Mutating a minibinder against a septum formation-related protein

The target was a septum formation-related domain-containing protein from Microbacteriaceae.

Target sequence: MIQDLLPGETRDPETGEIVEGGSTDVLTLEEGDCIDDEASAEAPAEGEEDMEEIYDVPTVPCSDPHTWEVMTNLVMTDDDFSGDAETAAYADEQCLTEFEGFIGVAHDDSMHDFTYYVPTAASWAAGDRTINCLIGGVEQTTGSLRDAGR

Starting binder: SLSENERRALLKRIYYEVLDFLEKGGKYFEYEVINKEKGEYVYPKAFKKDGKYILYVFDNDEVTIYERDNIEVIAMKFARKVVRGERRLQ

In silico complex, binder last:
């Protein structure tokens, strides 16, 4: 799969921070990890069918330009998968409530935005219950947006 | 339907168009998103007045008005309304 084609991330053993970016298992993302969504992760040449089972994302040290920062991870406790639309709606509501606490300003007053990774039907069947709430701006950023106030 | 990359590209494009327009102080910057199959629309309208930036959002029959000192906040809110409206076309 994609992990066999791309090197993984390196983390500082004392802090857990990513010091050398790579293909990172989505389930292992930690608050404060930084993702470069524009980085060329080597996707399989066979196209989109491999993308349905995406388990990894391109991470970088937060000192490098990045698209998203993980502001928090939420764990769903439902018994059954509610479906793509309902899961996305739930993530949207929950990640919105986390936004102000992270950046220090209400979403309506910020020049930044948020998005999320959510379980799919397939990953749910494999045990995935994690929503990653992600924060970013129009352009890539360096450093953390925590307490940025804008 | 738009991919996540396409949504981000659209967001960035609209954000900078609104930003440039508001800096130049034109009359109104407007965008219409219409879902013809559902008869739904989102119609953000932005302008600069007295050192502030105003955004009217007509979302079907609802009107929301935002007024901010920060141009980037208004440009982002405008662009987000456009992107959210475009999802309805999917």
């Amino acid at each position: 799969m994609i992990q066999d084609l791309l090197p993984g991330e390196t983390r500082d053993p004392e802090t857990g921070e990513i010091v050398e970016g790579g293909s990172t298992d989505v389930l292992t993302l930690e608050e404060g990890d930084c993702i470069d969504d524009e980085a060329s992760a080597e996707a399989p040449a066979e196209g989109e069918e491999d993308m349905e089972e995406i388990y990894d994302v391109p991470t970088v040290p937060c000192s490098d330009p990045h698209t998203w920062e993980v502001m928090t991870n939420l764990v769903m406790t439902d018994d059954d998968f509610s479906g793509d639309a309902e899961t996305a709606a739930y993530a949207d509501e929950q990640c919105l409530t986390e936004f102000e606490g992270f950046i220090g300003v209400a979403h309506d007053d910020s020049m930044h935005d948020f998005t999320y990774y959510v379980p799919t039907a397939a990953s749910w069947a494999a045990g995935d219950r994690t929503i990653n709430c992600l924060i970013g701006g129009v352009e890539q950023t360096t450093g953390s947006l925590r307490d940025a106030g804008r | 339907s738009l991919s996540e990359n396409e949504r981000r590209a659209l967001l960035k494009r609209i954000y900078y168009e609104v930003l440039d327009f508001l800096e130049k102080g034109g009359k109104y910057f407007e965008y219409e998103v219409i879902n013809k199959e559902k008869g739904e629309y989102v119609y953000p309208k932005a302008f600069k007045k007295d050192g502030k930036y105003i955004l009217y959002v007509f979302d079907n029959d609802e009107v929301t008005i935002y007024e901010r000192d920060n141009i980037e906040v208004i440009a982002m809110k405008f662009a987000r309304k456009v992107v959210r409206g475009e999802r309805r076309l999917q």

All structures and binding outcomes here were predicted computationally, and none was measured.

The first binder mutant, Y16L/R68N/R84V, was predicted to be severely damaging relative to the starting design, which remained the reference. Y16 had rested against target V138 and hydrogen-bonded to target E139, while R68 and R84 had formed salt bridges with target D109 and D92. The shorter, uncharged replacements made no lasting contact, and the binder shifted.

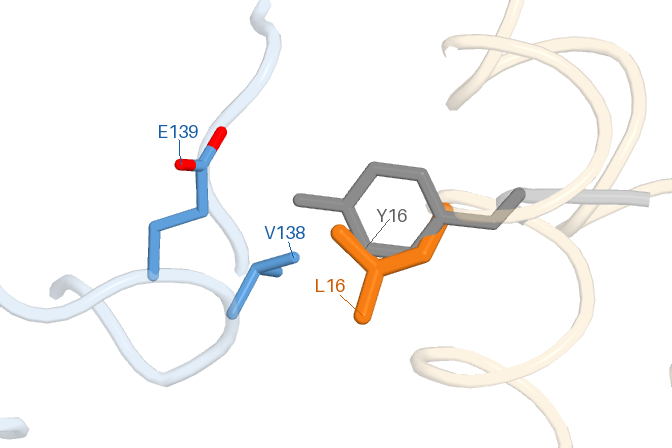
Y16L beside target V138 and E139, with the old side chain gray, the new one orange and target residues blue. Dashes in these pictures mark polar contacts in a single prediction; the text counts only contacts that most of the models share.

R8M/M76I was predicted to be damaging. M8 lay against target W68 but could not reproduce arginine's hydrogen bonds to the target backbone at G137 and V138. I76 kept target M111 and V138 but lost target H112, and the pose moved. Either mutation could have been responsible.

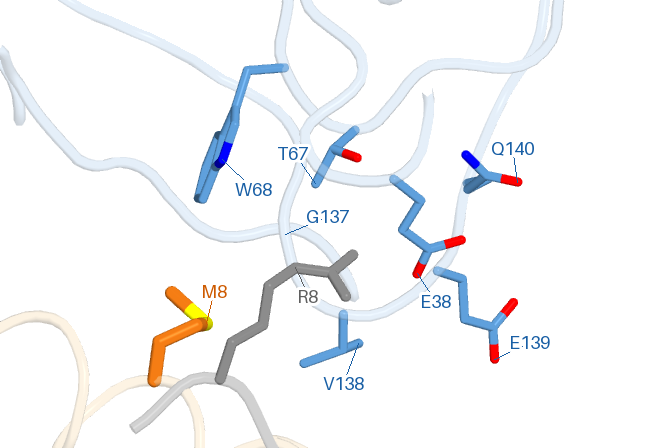
R8M near target T67, W68, G137 and V138.

N35S/K45I/K77L was predicted to be advantageous and became the reference. Only position 77 touched the target, trading a salt bridge with target D108 for packing against it, while binder R80 gained a hydrogen bond to the backbone of target S110. Leucine may have seated the second helix better, though its effect was not isolated.

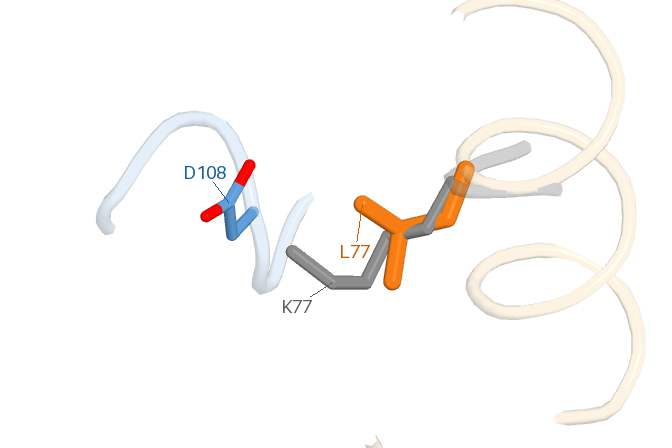
K77L beside target D108.

For S1A/Y66F/R68Q/E72M, the predicted effect was severely damaging, and no reliable complex emerged. Glutamine removed the charge that R68 had paired with target D109, a plausible cause. However, Y66 and E72, which had leaned on target D108 and M111, changed too.

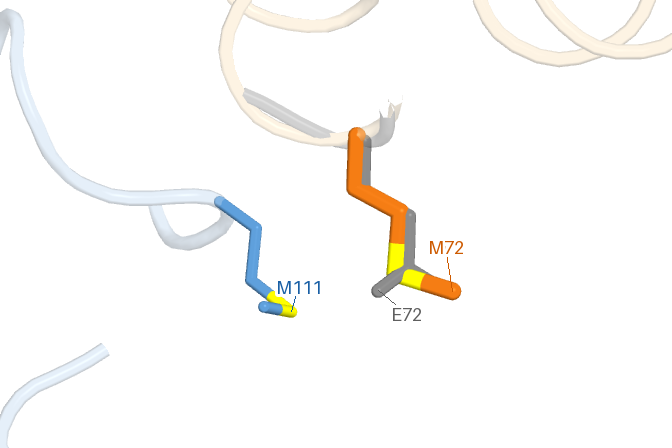
E72M beside target M111, with the mutant laid onto the reference pose.

R7K/R8I/L11I/L77I was also predicted to be highly damaging, leaving the binder without a dependable placement. R8 had lain against target T67 and L77 against target D108, while R7 and L11 had only grazed the surface. Isoleucine branches close to the backbone and may have fitted these helical sites poorly.

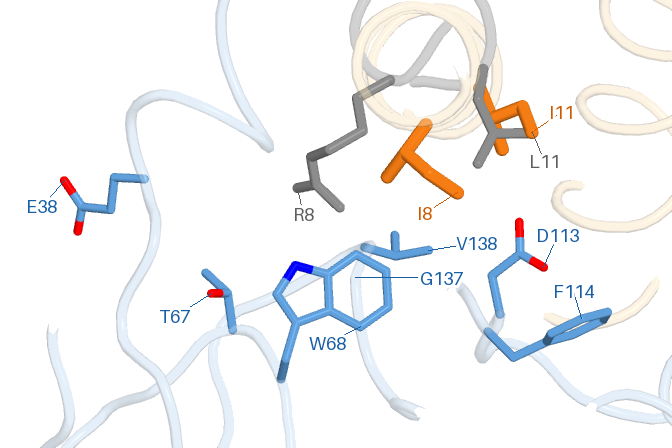
R8I and L11I near target T67, W68, D113 and V138.

Y16I/M76F/R84K was strongly damaging in the prediction, again with no trustworthy pose. Isoleucine lacked the hydroxyl through which Y16 had bonded to target E139, and a rigid ring may not have fitted where flexible M76 had met target M111 and V138.

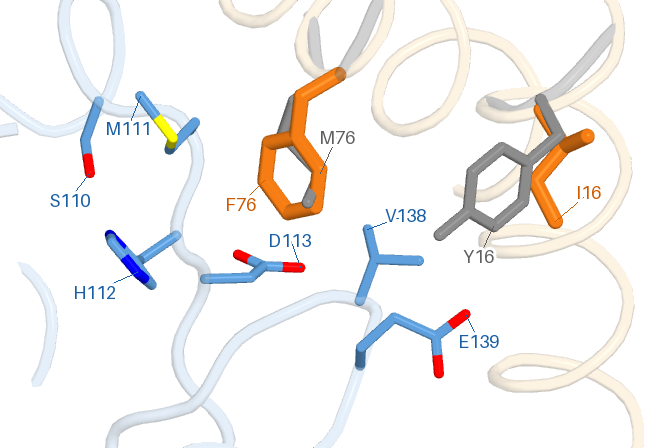
M76F and Y16I laid onto the reference pose, near target M111, H112, V138 and E139.

The mutant E4N/R8G/R68Y/L77I was predicted to be very damaging. Glycine gave up the contact of R8 with target T67, and Y68 merely brushed target D109, losing both that salt bridge and the hydrogen bond to the backbone of target D108. The shifted pose also brought binder E72 near target E139, where like charges probably repelled.

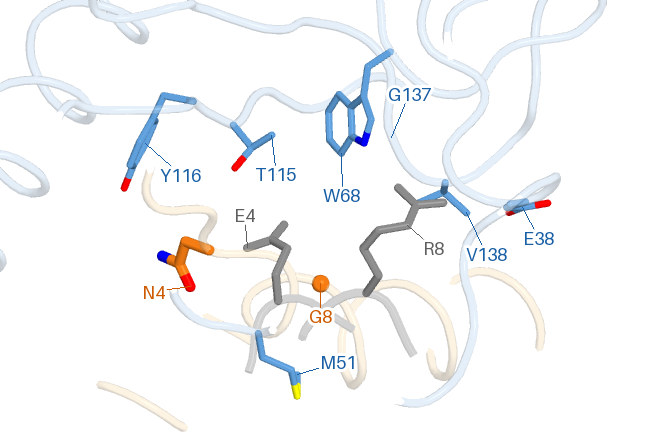
R8G and E4N near target W68, T115, G137 and V138.

R8E/K12Q/R84K was predicted to be severely damaging. Q12 reduced the salt bridge with target E139 to a hydrogen bond, and E8 put a negative charge near an already acidic surface. K84 paired with target D108, but in a different pose, so that bridge was no simple addition to the old interface.

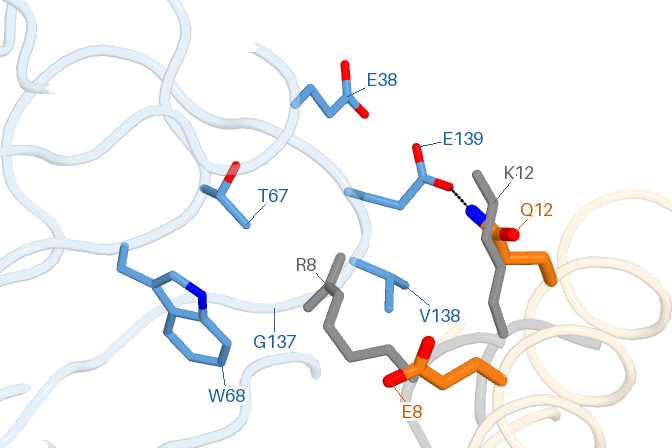
R8E and K12Q near target E38, T67, V138 and E139.

With N5H/L11K/M76I/L77A, the prediction was again highly damaging. K11 gained a salt bridge to target D113, and I76 retained target M111 and V138. Yet A77 no longer reached target D108, and in the shifted pose binder R68 lost its backbone bond there, while binder Y16 left target V138. These losses apparently outweighed the new charge pair.

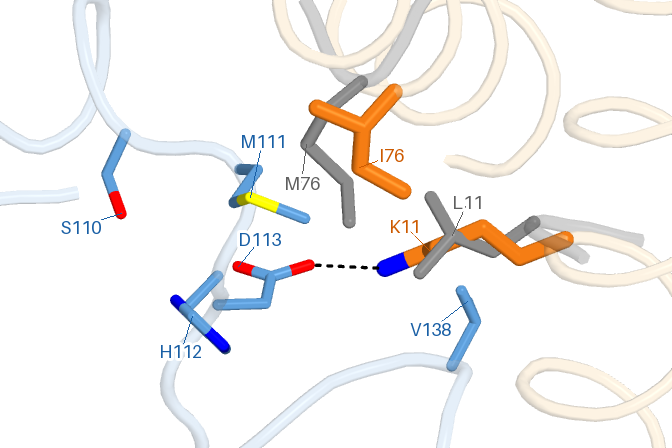
M76I and L11K near target M111, D113 and V138.

Y16K/N70Q/L77S was predicted to be very damaging and could not be placed reliably. Lysine might have complemented target E139, but it removed the ring that had covered target V138, while serine removed most of the side chain lying against target D108. Lost packing was a likely cause.

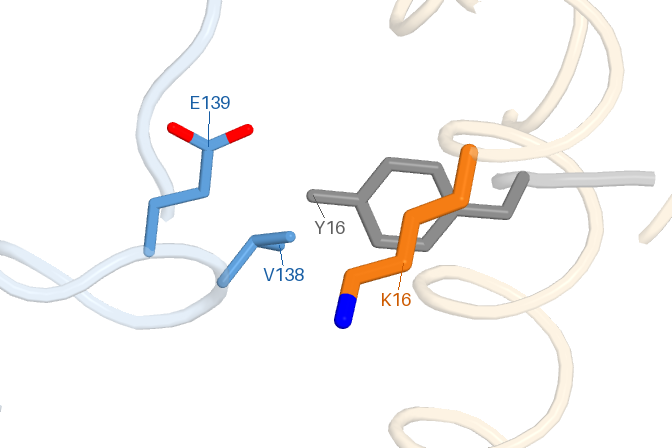
Y16K beside target V138 and E139.

N5Y/K27D, predicted to be advantageous, was carried forward. N5 had skimmed target A41, and neither new residue held a contact. Elsewhere, binder M76 reached target H112, and binder R80 exchanged its salt bridge with target D113 for packing. The contacts did not clearly explain the gain.

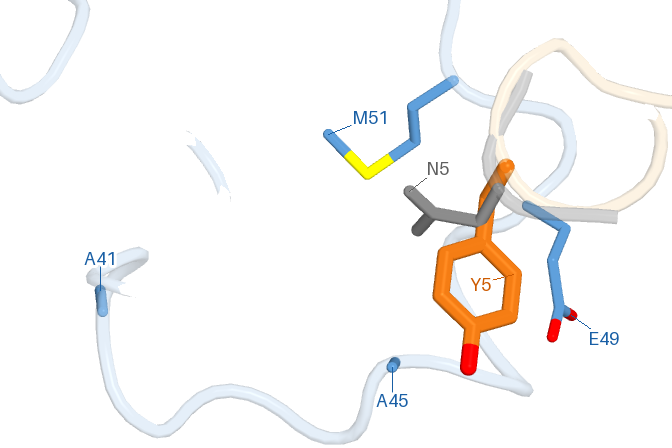
N5Y near target A41, A45, E49 and M51.

Y5H/R8K was predicted to be severely damaging. Position 5 stayed unengaged, which pointed toward position 8. Arginine had lain against target W68 and hydrogen-bonded to the target backbone at G137 and V138, whereas lysine turned to target D37. Positive charge alone therefore seemed insufficient here.

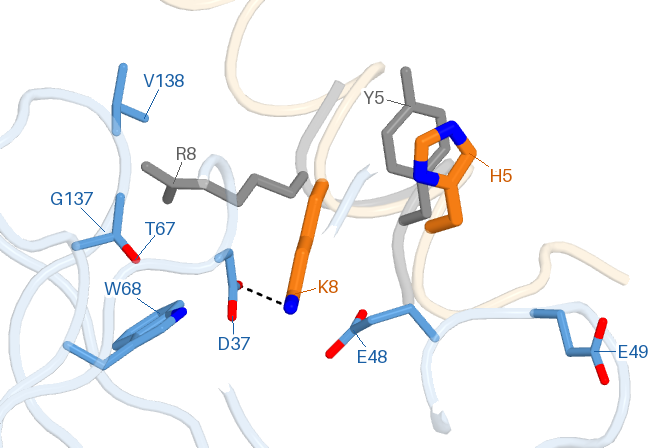
R8K and Y5H near target D37, W68, G137 and V138.

The predicted effect of E6V/Y16I/R68A/R80T was highly damaging, with no credible pose. R80 had bonded to the target backbone at H107 and H112 and paired with target D108, a network that short, neutral threonine was unlikely to span. The side chains engaging target E139 and D109 from positions 16 and 68 were replaced as well, so the blame could not be apportioned.

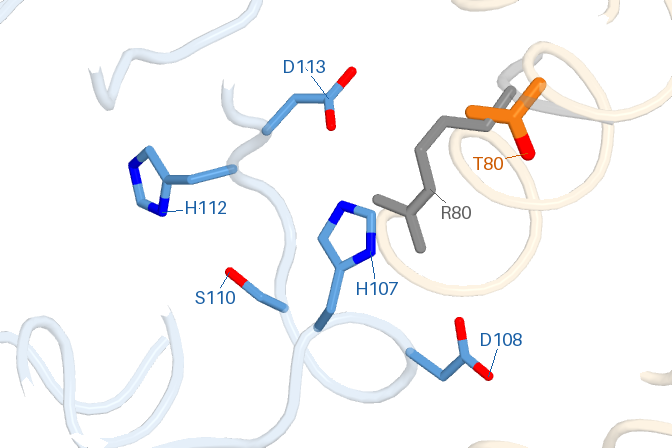
R80T laid onto the reference pose, near target H107, D108, H112 and D113.

E6K/Y15N/R68T/R87K was likewise predicted to be severely damaging and gave no dependable complex. Losing the Y15 ring from target V138 and the R68 charge from target D109 probably mattered more than changing R87, which had only brushed target Y116.

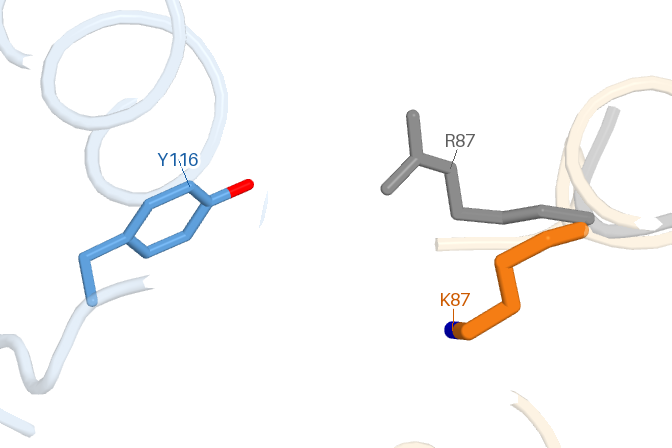
R87K beside target Y116, with the mutant laid onto the reference pose.

Y5N/R7E/L19K/G85A was predicted to be advantageous and became the reference, restoring the original N5. None of these positions held a steady contact before or after, although binder V73 now met target M111. The reason for the gain was unclear.

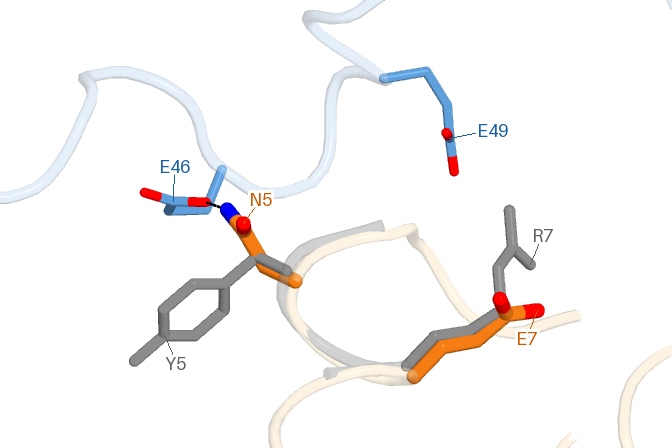
Y5N and R7E near target E46 and E49.

E4R/R8H/I71P/K81H was advantageous in the prediction and was kept. Where E4 had been idle, R4 hydrogen-bonded to target T115 and the backbone of target Y116. H8 preserved the contact with target W68 and the backbone bond to target G137, perhaps because histidine, like arginine, offers a flat hydrogen-bond donor. Binder Y15 took over from Y16 in bonding to target E139. P71 and H81 stayed off the target, though no mutation's contribution was isolated.

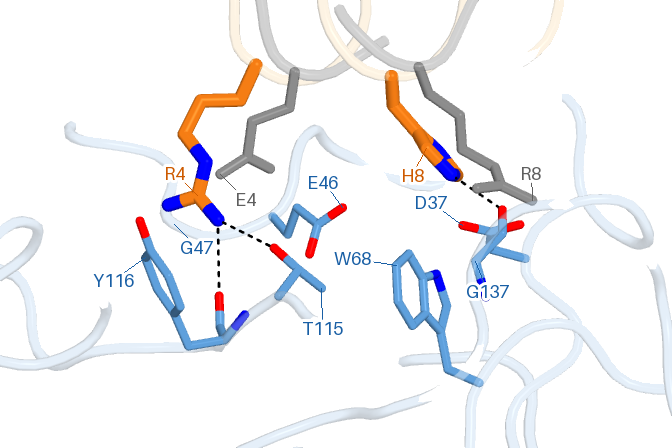
R8H and E4R near target W68, T115, Y116 and G137.

Y66N/L77M was predicted to be strongly damaging. N66 lost tyrosine's faint contact with target D108, and M77 only grazed that aspartate where leucine had sat against it. Binder R68 and R80 also lost their bonds to it, suggesting that the surrounding side chains had supported those polar contacts.

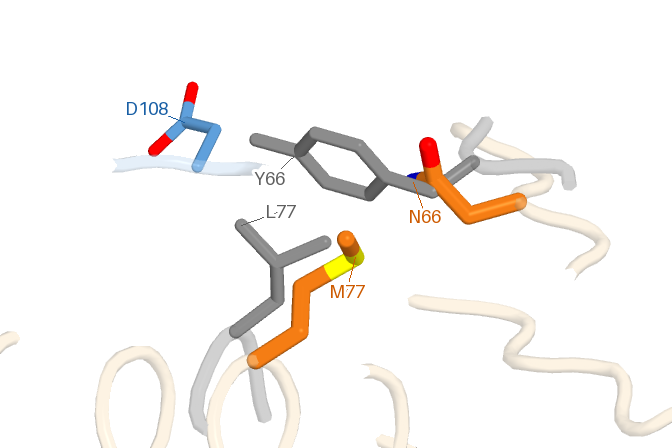
L77M and Y66N beside target D108.

The best design was thus the reference established by E4R/R8H/I71P/K81H, predicted to be far better than the start. It also carried R7E, L19K, K27D, N35S, K45I, K77L and G85A.

Final binder: SLSRNEEHALLKRIYYEVKDFLEKGGDYFEYEVISKEKGEYVYPIAFKKDGKYILYVFDNDEVTIYERDNPEVIAMLFARHVVRAERRLQ

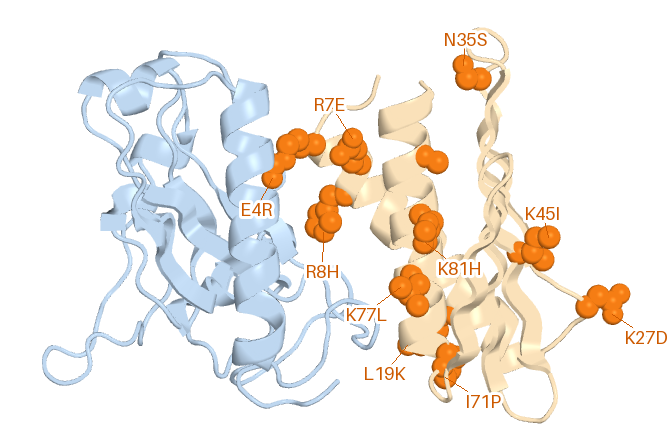
The final complex, with the target pale blue, the binder pale orange and side chains that differ from the start as orange spheres.

The predictions favored a binder that gripped two target loops. Around target G137 to E139, the first helix surrounded V138 with binder L11, K12, Y15 and Y16, while binder K12 and K19 paired with target E38 and E139 in the final model. Position 8 suited arginine or histidine, able both to lie against target W68 and to bond to the loop backbone. Arginine at position 4 extended the interface to target T115 and Y116.

Along target H107 to D113, the predictions favored binder arginines at 68 and 80 for the aspartates and backbone, with binder V73, M76 and L77 supplying nonpolar packing. They disfavored mutants that removed the rings at 15 or 16, replaced R68, M76, L77 or R80, or put lysine at 8, although each of these changes came alongside others. New salt bridges were best avoided when they came at the cost of existing packing and backbone hydrogen bonds.